Mutations at an antibody interface with Enterococcus Prp

The target was Prp, a ribosomal processing cysteine protease from Enterococcus, possibly represented by a single domain. The site comprised a helix and the adjoining strands and loops, and the binder was an antibody Fv. All structures and outcomes were computed, and none was confirmed by experiment.

Target sequence: MIKATFKKNDDYFSSITMNGHAQFSEKGTDIVCAGVSALFITIINELSGEVGVTNSENGQTISFEPTRKNAILLTTLLHGLESIEMQYPENVCVEVIE

Starting design: VH: QVQLVQSGAEVKKPGSSVKVSCKASGGTSSLGSVSWVRQAPGQGLEWMGWIRSYNGNTNYAQKFQGRVIITADESSNTAYMELNSLKSEDTAVYYCAKDDDSDGGFNPNPGANGFGIWGQGTMVTVSS VL: DIVLTQTPLSLPVSLGDQASISCRSSQSIDDILSLSVLHWYLQKPGQSPKLLIYKIDERASGVPDRFSGSGSGTDFTLKISRVEAEDLGVYFCSQVQVLGRTTFGAGTKLELK

The two are predicted to dock like this:
Amino acid sequence: MIKATFKKNDDYFSSITMNGHAQFSEKGTDIVCAGVSALFITIINELSGEVGVTNSENGQTISFEPTRKNAILLTTLLHGLESIEMQYPENVCVEVIE
Amino acid sequence: QVQLVQSGAEVKKPGSSVKVSCKASGGTSSLGSVSWVRQAPGQGLEWMGWIRSYNGNTNYAQKFQGRVIITADESSNTAYMELNSLKSEDTAVYYCAKDDDSDGGFNPNPGANGFGIWGQGTMVTVSS
Amino acid sequence: DIVLTQTPLSLPVSLGDQASISCRSSQSIDDILSLSVLHWYLQKPGQSPKLLIYKIDERASGVPDRFSGSGSGTDFTLKISRVEAEDLGVYFCSQVQVLGRTTFGAGTKLELK
């Protein structure tokens, strides 16, 4: 299962944690993994300002400045991942924590 | 075929700075993303950071944060790595490297398809 | 950062031998999502590193099929079915995380007995 956890401080996202160990599917061409990866990687590469990466047992955490651009990017990412979760609830889990 | 040609060897004193250039030529004209990797004599490879030339975004290894500045000049297809406050431990060969865009699938993370294209290396010696 | 541990550090061989080099990561490498990926490089004396295998098991352009990569999770292997003189040098595994954050193993020197 792919797990995406957004951390929200007040009204702004401050980080996203991705855990990609939900190895699914027999052929490494899993369309769920491809869709999540393309969306996530594209959006995080557009983040502005200082961007940090922290590794843990729970995956990789991307932390970033709470700019207006980054807020739009993260909201877009959240909605995109939620749309994938709706169709593939056994493969993708999206949560927002405060 | 894209080639990366680096500036020549340098000898520096402790406390000074060095700026190594990396010019892309051949193949496509875009500089793209350029990564920097160093290797101290007899040691392994150490990633320093990268620049994404089209937007100027950089990412640095924590060890070099505050000392390294990676820049790019799109008009000359050249990337630069500047290392400040040099110490003897900074004596190394400095490489620039890129993904080979002609191989594998698309992934915008620098290095995600492997560094298929390397510069020849620039020896930087820091000694008093 | 993800730490990569290579074993052995030195691998003496005779030409024609099969060789196997191990790389173990401190965290699971998730190649399916491309959130973190694993590669192999060869560096011959006095040369820049050369990409051999990318994304665990894909051979780079021009790499002979006697080289193969395999593995999953935290355990990865590079195999050479029949070592040739041109294969001697230092082999590095490497991983790339999101935002292109990269680490290398310490290297394995493949050398003649």

HC and LC mark the binder's heavy and light chains, each numbered sequentially, and unprefixed residues belong to the target. Each design was built on the reference, the best design up to that point.

1. LC Asp30→Val + LC Ile32→Glu altered CDR-L1, where the aspartate had grazed Gly20 and His21 and the isoleucine had rested on Gln23 and Cys33. The prediction was that this variant may well bind more tightly, and it became the reference. The valine met Asn55 and Gly59, while the glutamate only brushed Gly20 and His21. New LC hydrogen bonds to Asn55 perhaps helped outweigh lost HC bonds to Asn45 and Glu46.

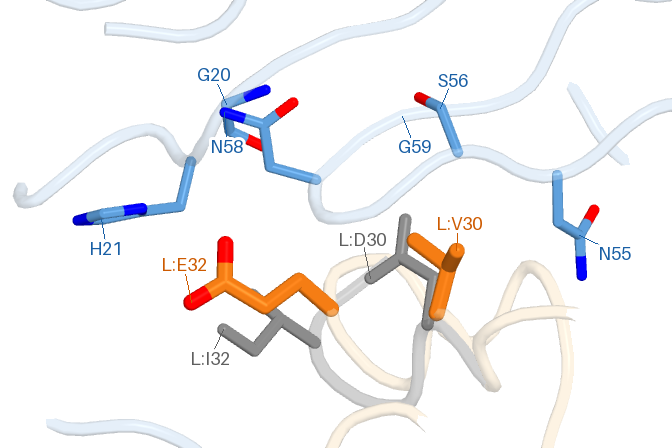
LC Asp30→Val + LC Ile32→Glu near Gly20, His21, Asn55 and Gly59, with old side chains gray (overlaid on the new pose), new ones orange and target residues blue. Only one of the repeated predictions is pictured each time, with dashes for its possible hydrogen bonds; only those that persist from model to model count as bonds in the text.

2. HC Phe106→His + HC Asn107→Tyr replaced CDR-H3 residues that lay against Ala38 and skimmed Ile41, respectively. Predicted binding stayed about level, and the reference was kept. Neither new ring held a steady contact, and gains elsewhere, including a salt bridge from HC Arg52 to Glu46, brought no evident net benefit.

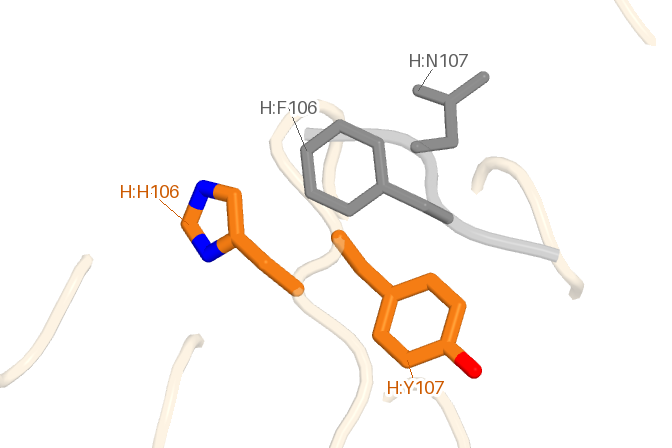
HC Phe106→His + HC Asn107→Tyr, with no target residue near enough to draw.

3. HC Phe106→His + LC Glu32→Val exchanged the ring on Ala38 and the glutamate near Gly20 and His21. The variant probably bound better, as modelled, and both mutations were carried forward. In a shifted pose, the histidine met Ala34 and Ser37, the valine met Met18 and Gln60, and LC Leu33 formed a backbone hydrogen bond with Gly20. A small nonpolar side chain plausibly suited Met18, although its contribution was not isolated.

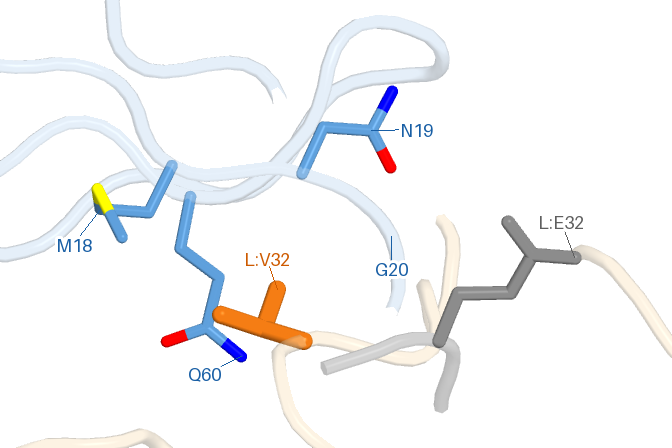
LC Glu32→Val beside Met18, Asn19, Gly20 and Gln60.

4. HC His106→Tyr + LC Thr102→Val changed the histidine on Ala34 and Ser37 and a threonine without steady contact. The pair sharply lowered predicted affinity and was discarded. The tyrosine kept only Ala34, the valine made no lasting contact, and HC Asn109 lost its hydrogen bond to Asn45. The larger ring may have displaced CDR-H3, or the valine may have acted indirectly.

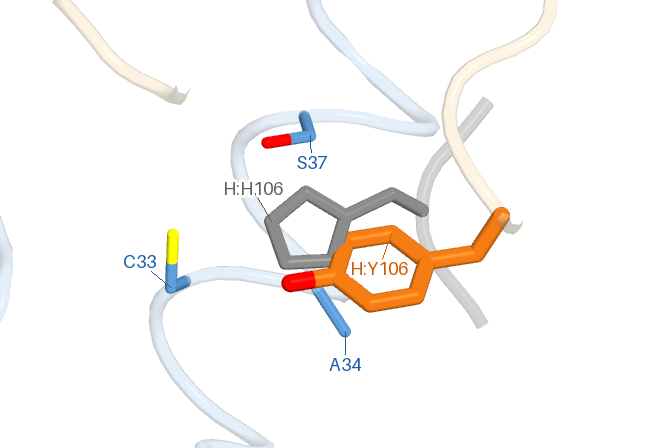
HC His106→Tyr beside Cys33, Ala34 and Ser37.

5. HC His106→Phe + HC Asn109→Phe + LC Val30→Lys + LC Thr102→Val changed the same two positions, plus the asparagine bonded to Asn45 and the valine against Glu57 and Gly59. Computed affinity moved far downward, and the reference stood. No reliable pose emerged, so contacts could not explain the loss.

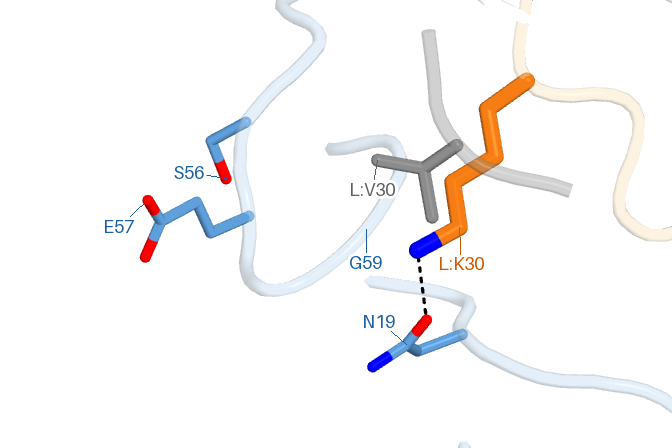
LC Val30→Lys with Asn19, Ser56, Glu57 and Gly59.

6. HC His106→Phe + LC Gln97→Leu replaced the histidine on Ala34 and Ser37 and a CDR-L3 glutamine that touched Val53 and Gln60 and hydrogen-bonded to Asn55. This variant was expected to bind much less tightly and was dropped. The phenylalanine lay on Ala38, the leucine only grazed the glutamine's partners, and the backbone bond to Gly20 disappeared. Leucine lacks the amide that engaged Asn55, which likely contributed.

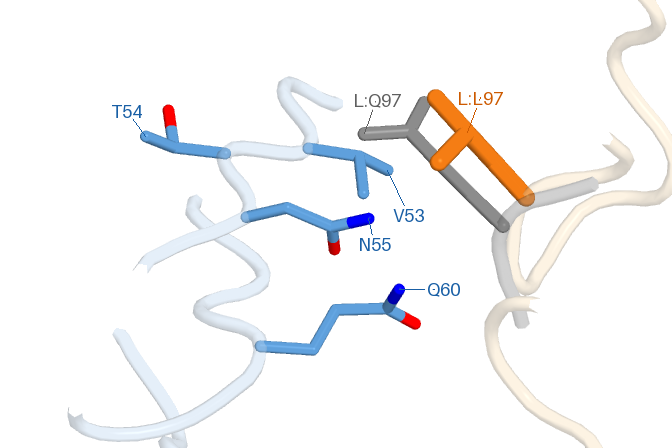
LC Gln97→Leu beside Val53, Asn55 and Gln60.

7. HC Ser33→Gly + HC Ser102→Gly + HC Asn107→Tyr + LC Leu35→Met changed two serines without steady contacts, an asparagine skimming Ala38, Ile41 and Thr42, and a leucine on Ile41. Predicted binding rose, and all four mutations entered the reference. The tyrosine covered Ala38 and Ile41, the methionine spanned Ser37 and Ile41, and HC Asn57 bonded to Glu46, while the glycines stayed unengaged. Fuller coverage of the helix may have helped, though the same tyrosine had found no partner in design 2, suggesting a dependence on its surroundings.

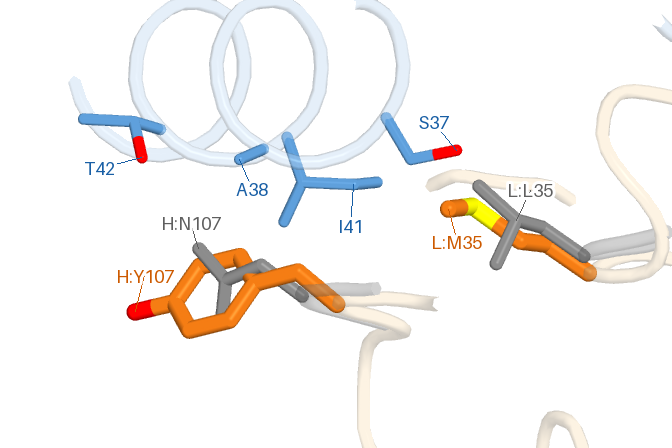
HC Asn107→Tyr + LC Leu35→Met beside Ser37, Ala38, Ile41 and Thr42.

8. LC Leu33→Ile + LC Leu99→Phe replaced one leucine against Ile2, Val36 and Phe40 and another against Ile44 and Val53. As modelled, the variant probably bound far worse, and it was not kept. Both new residues found several nonpolar partners, but the isoleucine lacked the Ile2 contact and the backbone bond to Gly20. Shape may therefore have mattered beyond hydrophobicity.

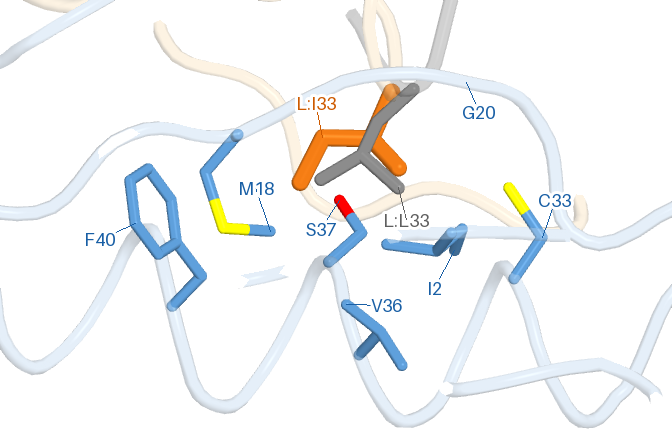
LC Leu33→Ile with Ile2, Gly20, Cys33, Val36 and Phe40.

9. HC Asn109→Asp + LC Leu99→Arg introduced charges in place of the amide bonded to Asn45 and the leucine on Ile44 and Val53. This greatly lowered computed affinity, leaving the reference unchanged. The aspartate disengaged, while the arginine lay along Ile44 and Val51 and bonded to the backbone of Ile44 and Leu47. Those bonds perhaps failed to repay the cost of stripping water from a charged group.

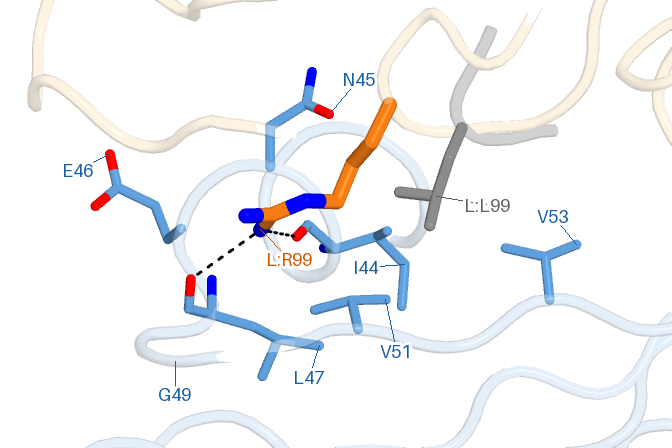
LC Leu99→Arg near Ile44, Leu47, Val51 and Val53.

10. LC Val30→Leu + LC Val32→Gly enlarged the valine that touched Gly59 and bonded through its backbone to Gln60, and removed the side chain on Met18 and Gln60. Predicted affinity moved steeply downward, and neither mutation was retained. The pose shifted, with the leucine on Gly59 and Gln60 and the glycine backbone bonded to His21. Lost packing on Met18 and the lost bond to Gly20 were plausible causes.

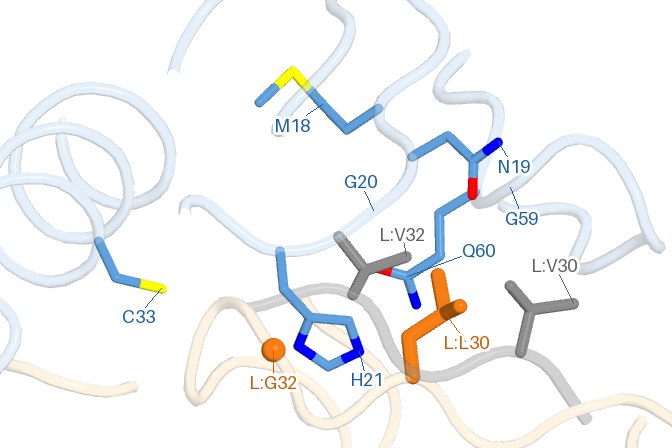
LC Val30→Leu + LC Val32→Gly near Met18, His21, Gly59 and Gln60.

11. HC Tyr107→Asn + HC Asn109→Tyr + LC Leu33→Glu + LC Val98→Arg altered HC contacts with Ala38, Ile41 and Asn45 and LC contacts that included Ile2, Val36, Phe40, Ile44 and Ile62. The variant was predicted to bind far less tightly and was set aside. It could not be placed with confidence, though two charges would presumably have suited that nonpolar surface poorly.

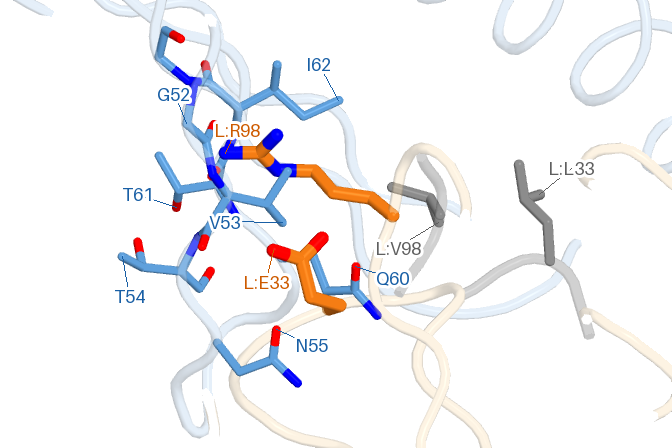
LC Leu33→Glu + LC Val98→Arg overlaid on the reference pose, with Val53, Asn55, Gln60 and Ile62.

12. LC Val30→Thr + LC Asp31→Trp changed the valine at Gly59 and Gln60 and an aspartate brushing Asn19, Gly20 and His21. Modelled binding dropped sharply, and the reference remained. The binder shifted, putting the threonine on Ala22, leaving the tryptophan scarcely touching His21, and separating HC Tyr107 from Ala38. The bulky indole may not have fitted the earlier arrangement.

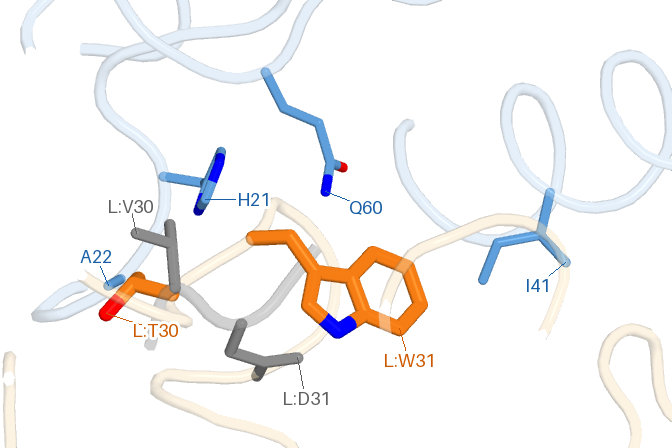
LC Val30→Thr + LC Asp31→Trp with His21, Ala22, Ile41 and Gln60.

13. HC Gly105→Glu + LC Val30→Asp put acids in place of a glycine grazing Ala34 and the valine at Gly59 and Gln60. By prediction, the variant probably bound much worse, and it was discarded. Its pose was too uncertain to supply a reason.

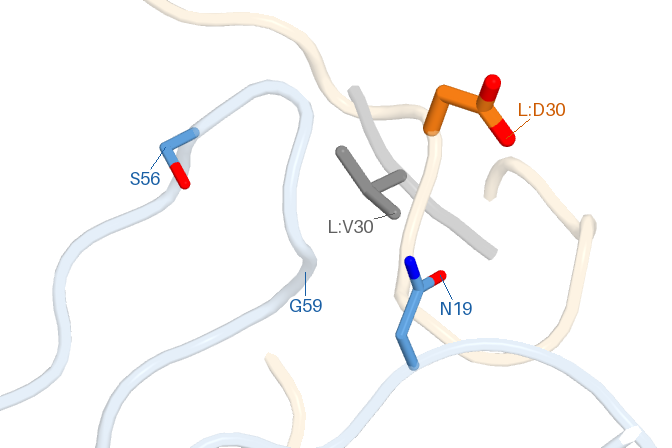
LC Val30→Asp overlaid on the reference pose, with Asn19, Ser56 and Gly59.

14. HC Trp50→Ser + HC Asn109→Ile replaced two partners of Asn45, one lying against it and the other hydrogen-bonded to it. The mutations cut predicted affinity heavily and were not adopted. The serine held no contact, the isoleucine settled on Ile41, and LC Met35 left Ser37 and Ile41. A looser hold on the helix was the likely cause.

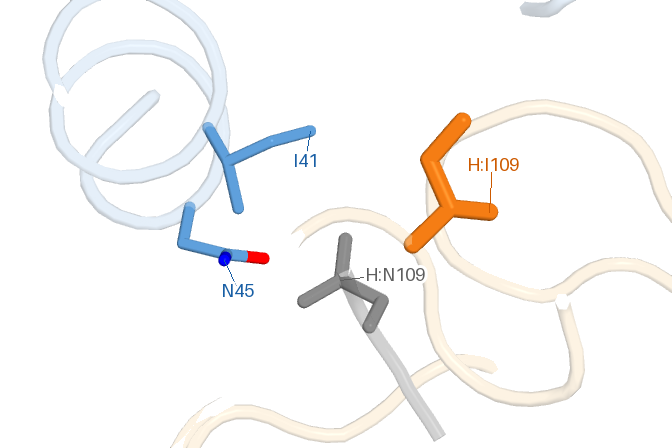
HC Asn109→Ile beside Ile41 and Asn45.

15. LC Val30→Asp + LC Gln97→Asn changed the valine at Gly59 and Gln60 and the glutamine engaging Val53, Asn55 and Gln60. Under these mutations, computed affinity moved far downward, and the reference held. The aspartate merely brushed Ser56, and the asparagine Val53. One methylene shorter, the amide apparently could not reach Asn55, though the aspartate may have shared responsibility.

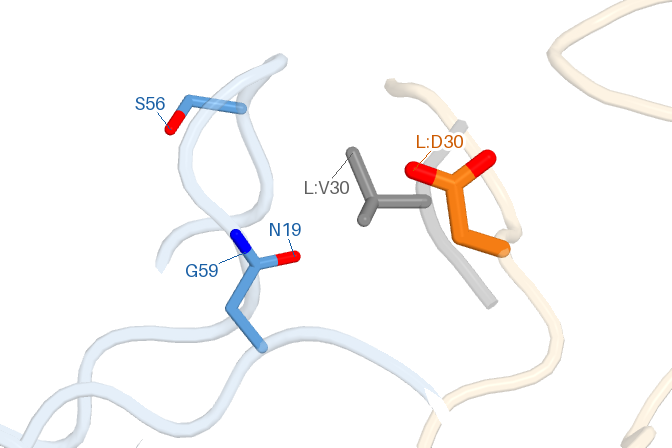
LC Val30→Asp near Asn19, Ser56 and Gly59.

16. HC Gly105→Arg + HC Tyr107→Ile + LC Ser28→Asp + LC Ser36→Ala replaced the glycine near Ala34, the tyrosine on Ala38 and Ile41, and serines bonded to Asn55 and Gln60, respectively. The variant was expected to bind much more weakly and was dropped. The pose shifted and none of the new residues held a steady contact, suggesting that several anchors had been lost together.

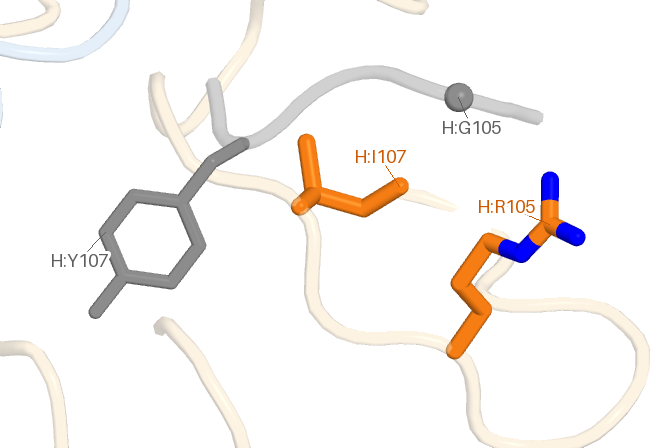
HC Gly105→Arg + HC Tyr107→Ile, with no target residue near enough to draw.

Design 7 was the best overall, with a confidently modelled interface and predicted binding far better than at the start. It carried HC Ser33→Gly + HC Ser102→Gly + HC Phe106→His + HC Asn107→Tyr + LC Asp30→Val + LC Ile32→Val + LC Leu35→Met.

Final design: VH: QVQLVQSGAEVKKPGSSVKVSCKASGGTSSLGGVSWVRQAPGQGLEWMGWIRSYNGNTNYAQKFQGRVIITADESSNTAYMELNSLKSEDTAVYYCAKDDDGDGGHYPNPGANGFGIWGQGTMVTVSS VL: DIVLTQTPLSLPVSLGDQASISCRSSQSIVDVLSMSVLHWYLQKPGQSPKLLIYKIDERASGVPDRFSGSGSGTDFTLKISRVEAEDLGVYFCSQVQVLGRTTFGAGTKLELK

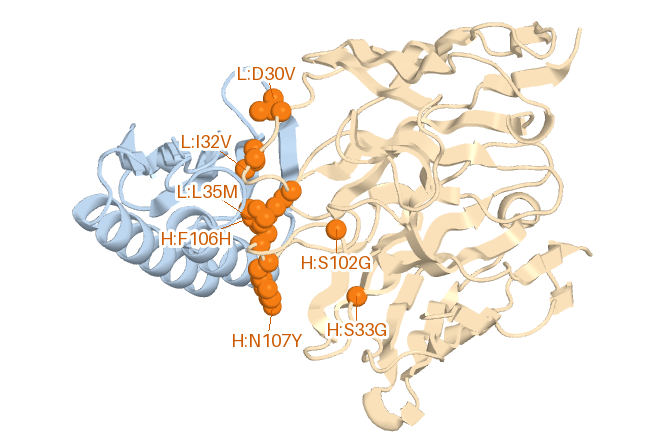
The final complex, with the target pale blue, the binder pale orange and side chains differing from the start as orange spheres.

The predictions favored an interface carried largely by aliphatic LC side chains: LC Leu33 on Ile2, Val36 and Phe40, LC Val98 and LC Leu99 around Ile44, and the compact LC Val30 and LC Val32 at Gly59 and Met18. Neutral polar groups supplied hydrogen bonds, notably LC Gln97 to Asn55, LC Ser36 to Gln60 and HC Asn109 to Asn45. Along the helix, the favored design placed the rings of HC Trp50, HC His106 and HC Tyr107 and the flexible LC Met35. Because mutations always came in groups, individual preferences remained inferences. The predictions argued against charges at the nonpolar contacts, reshaping the fitted leucines and valines, and replacing the amides at LC Gln97 and HC Asn109.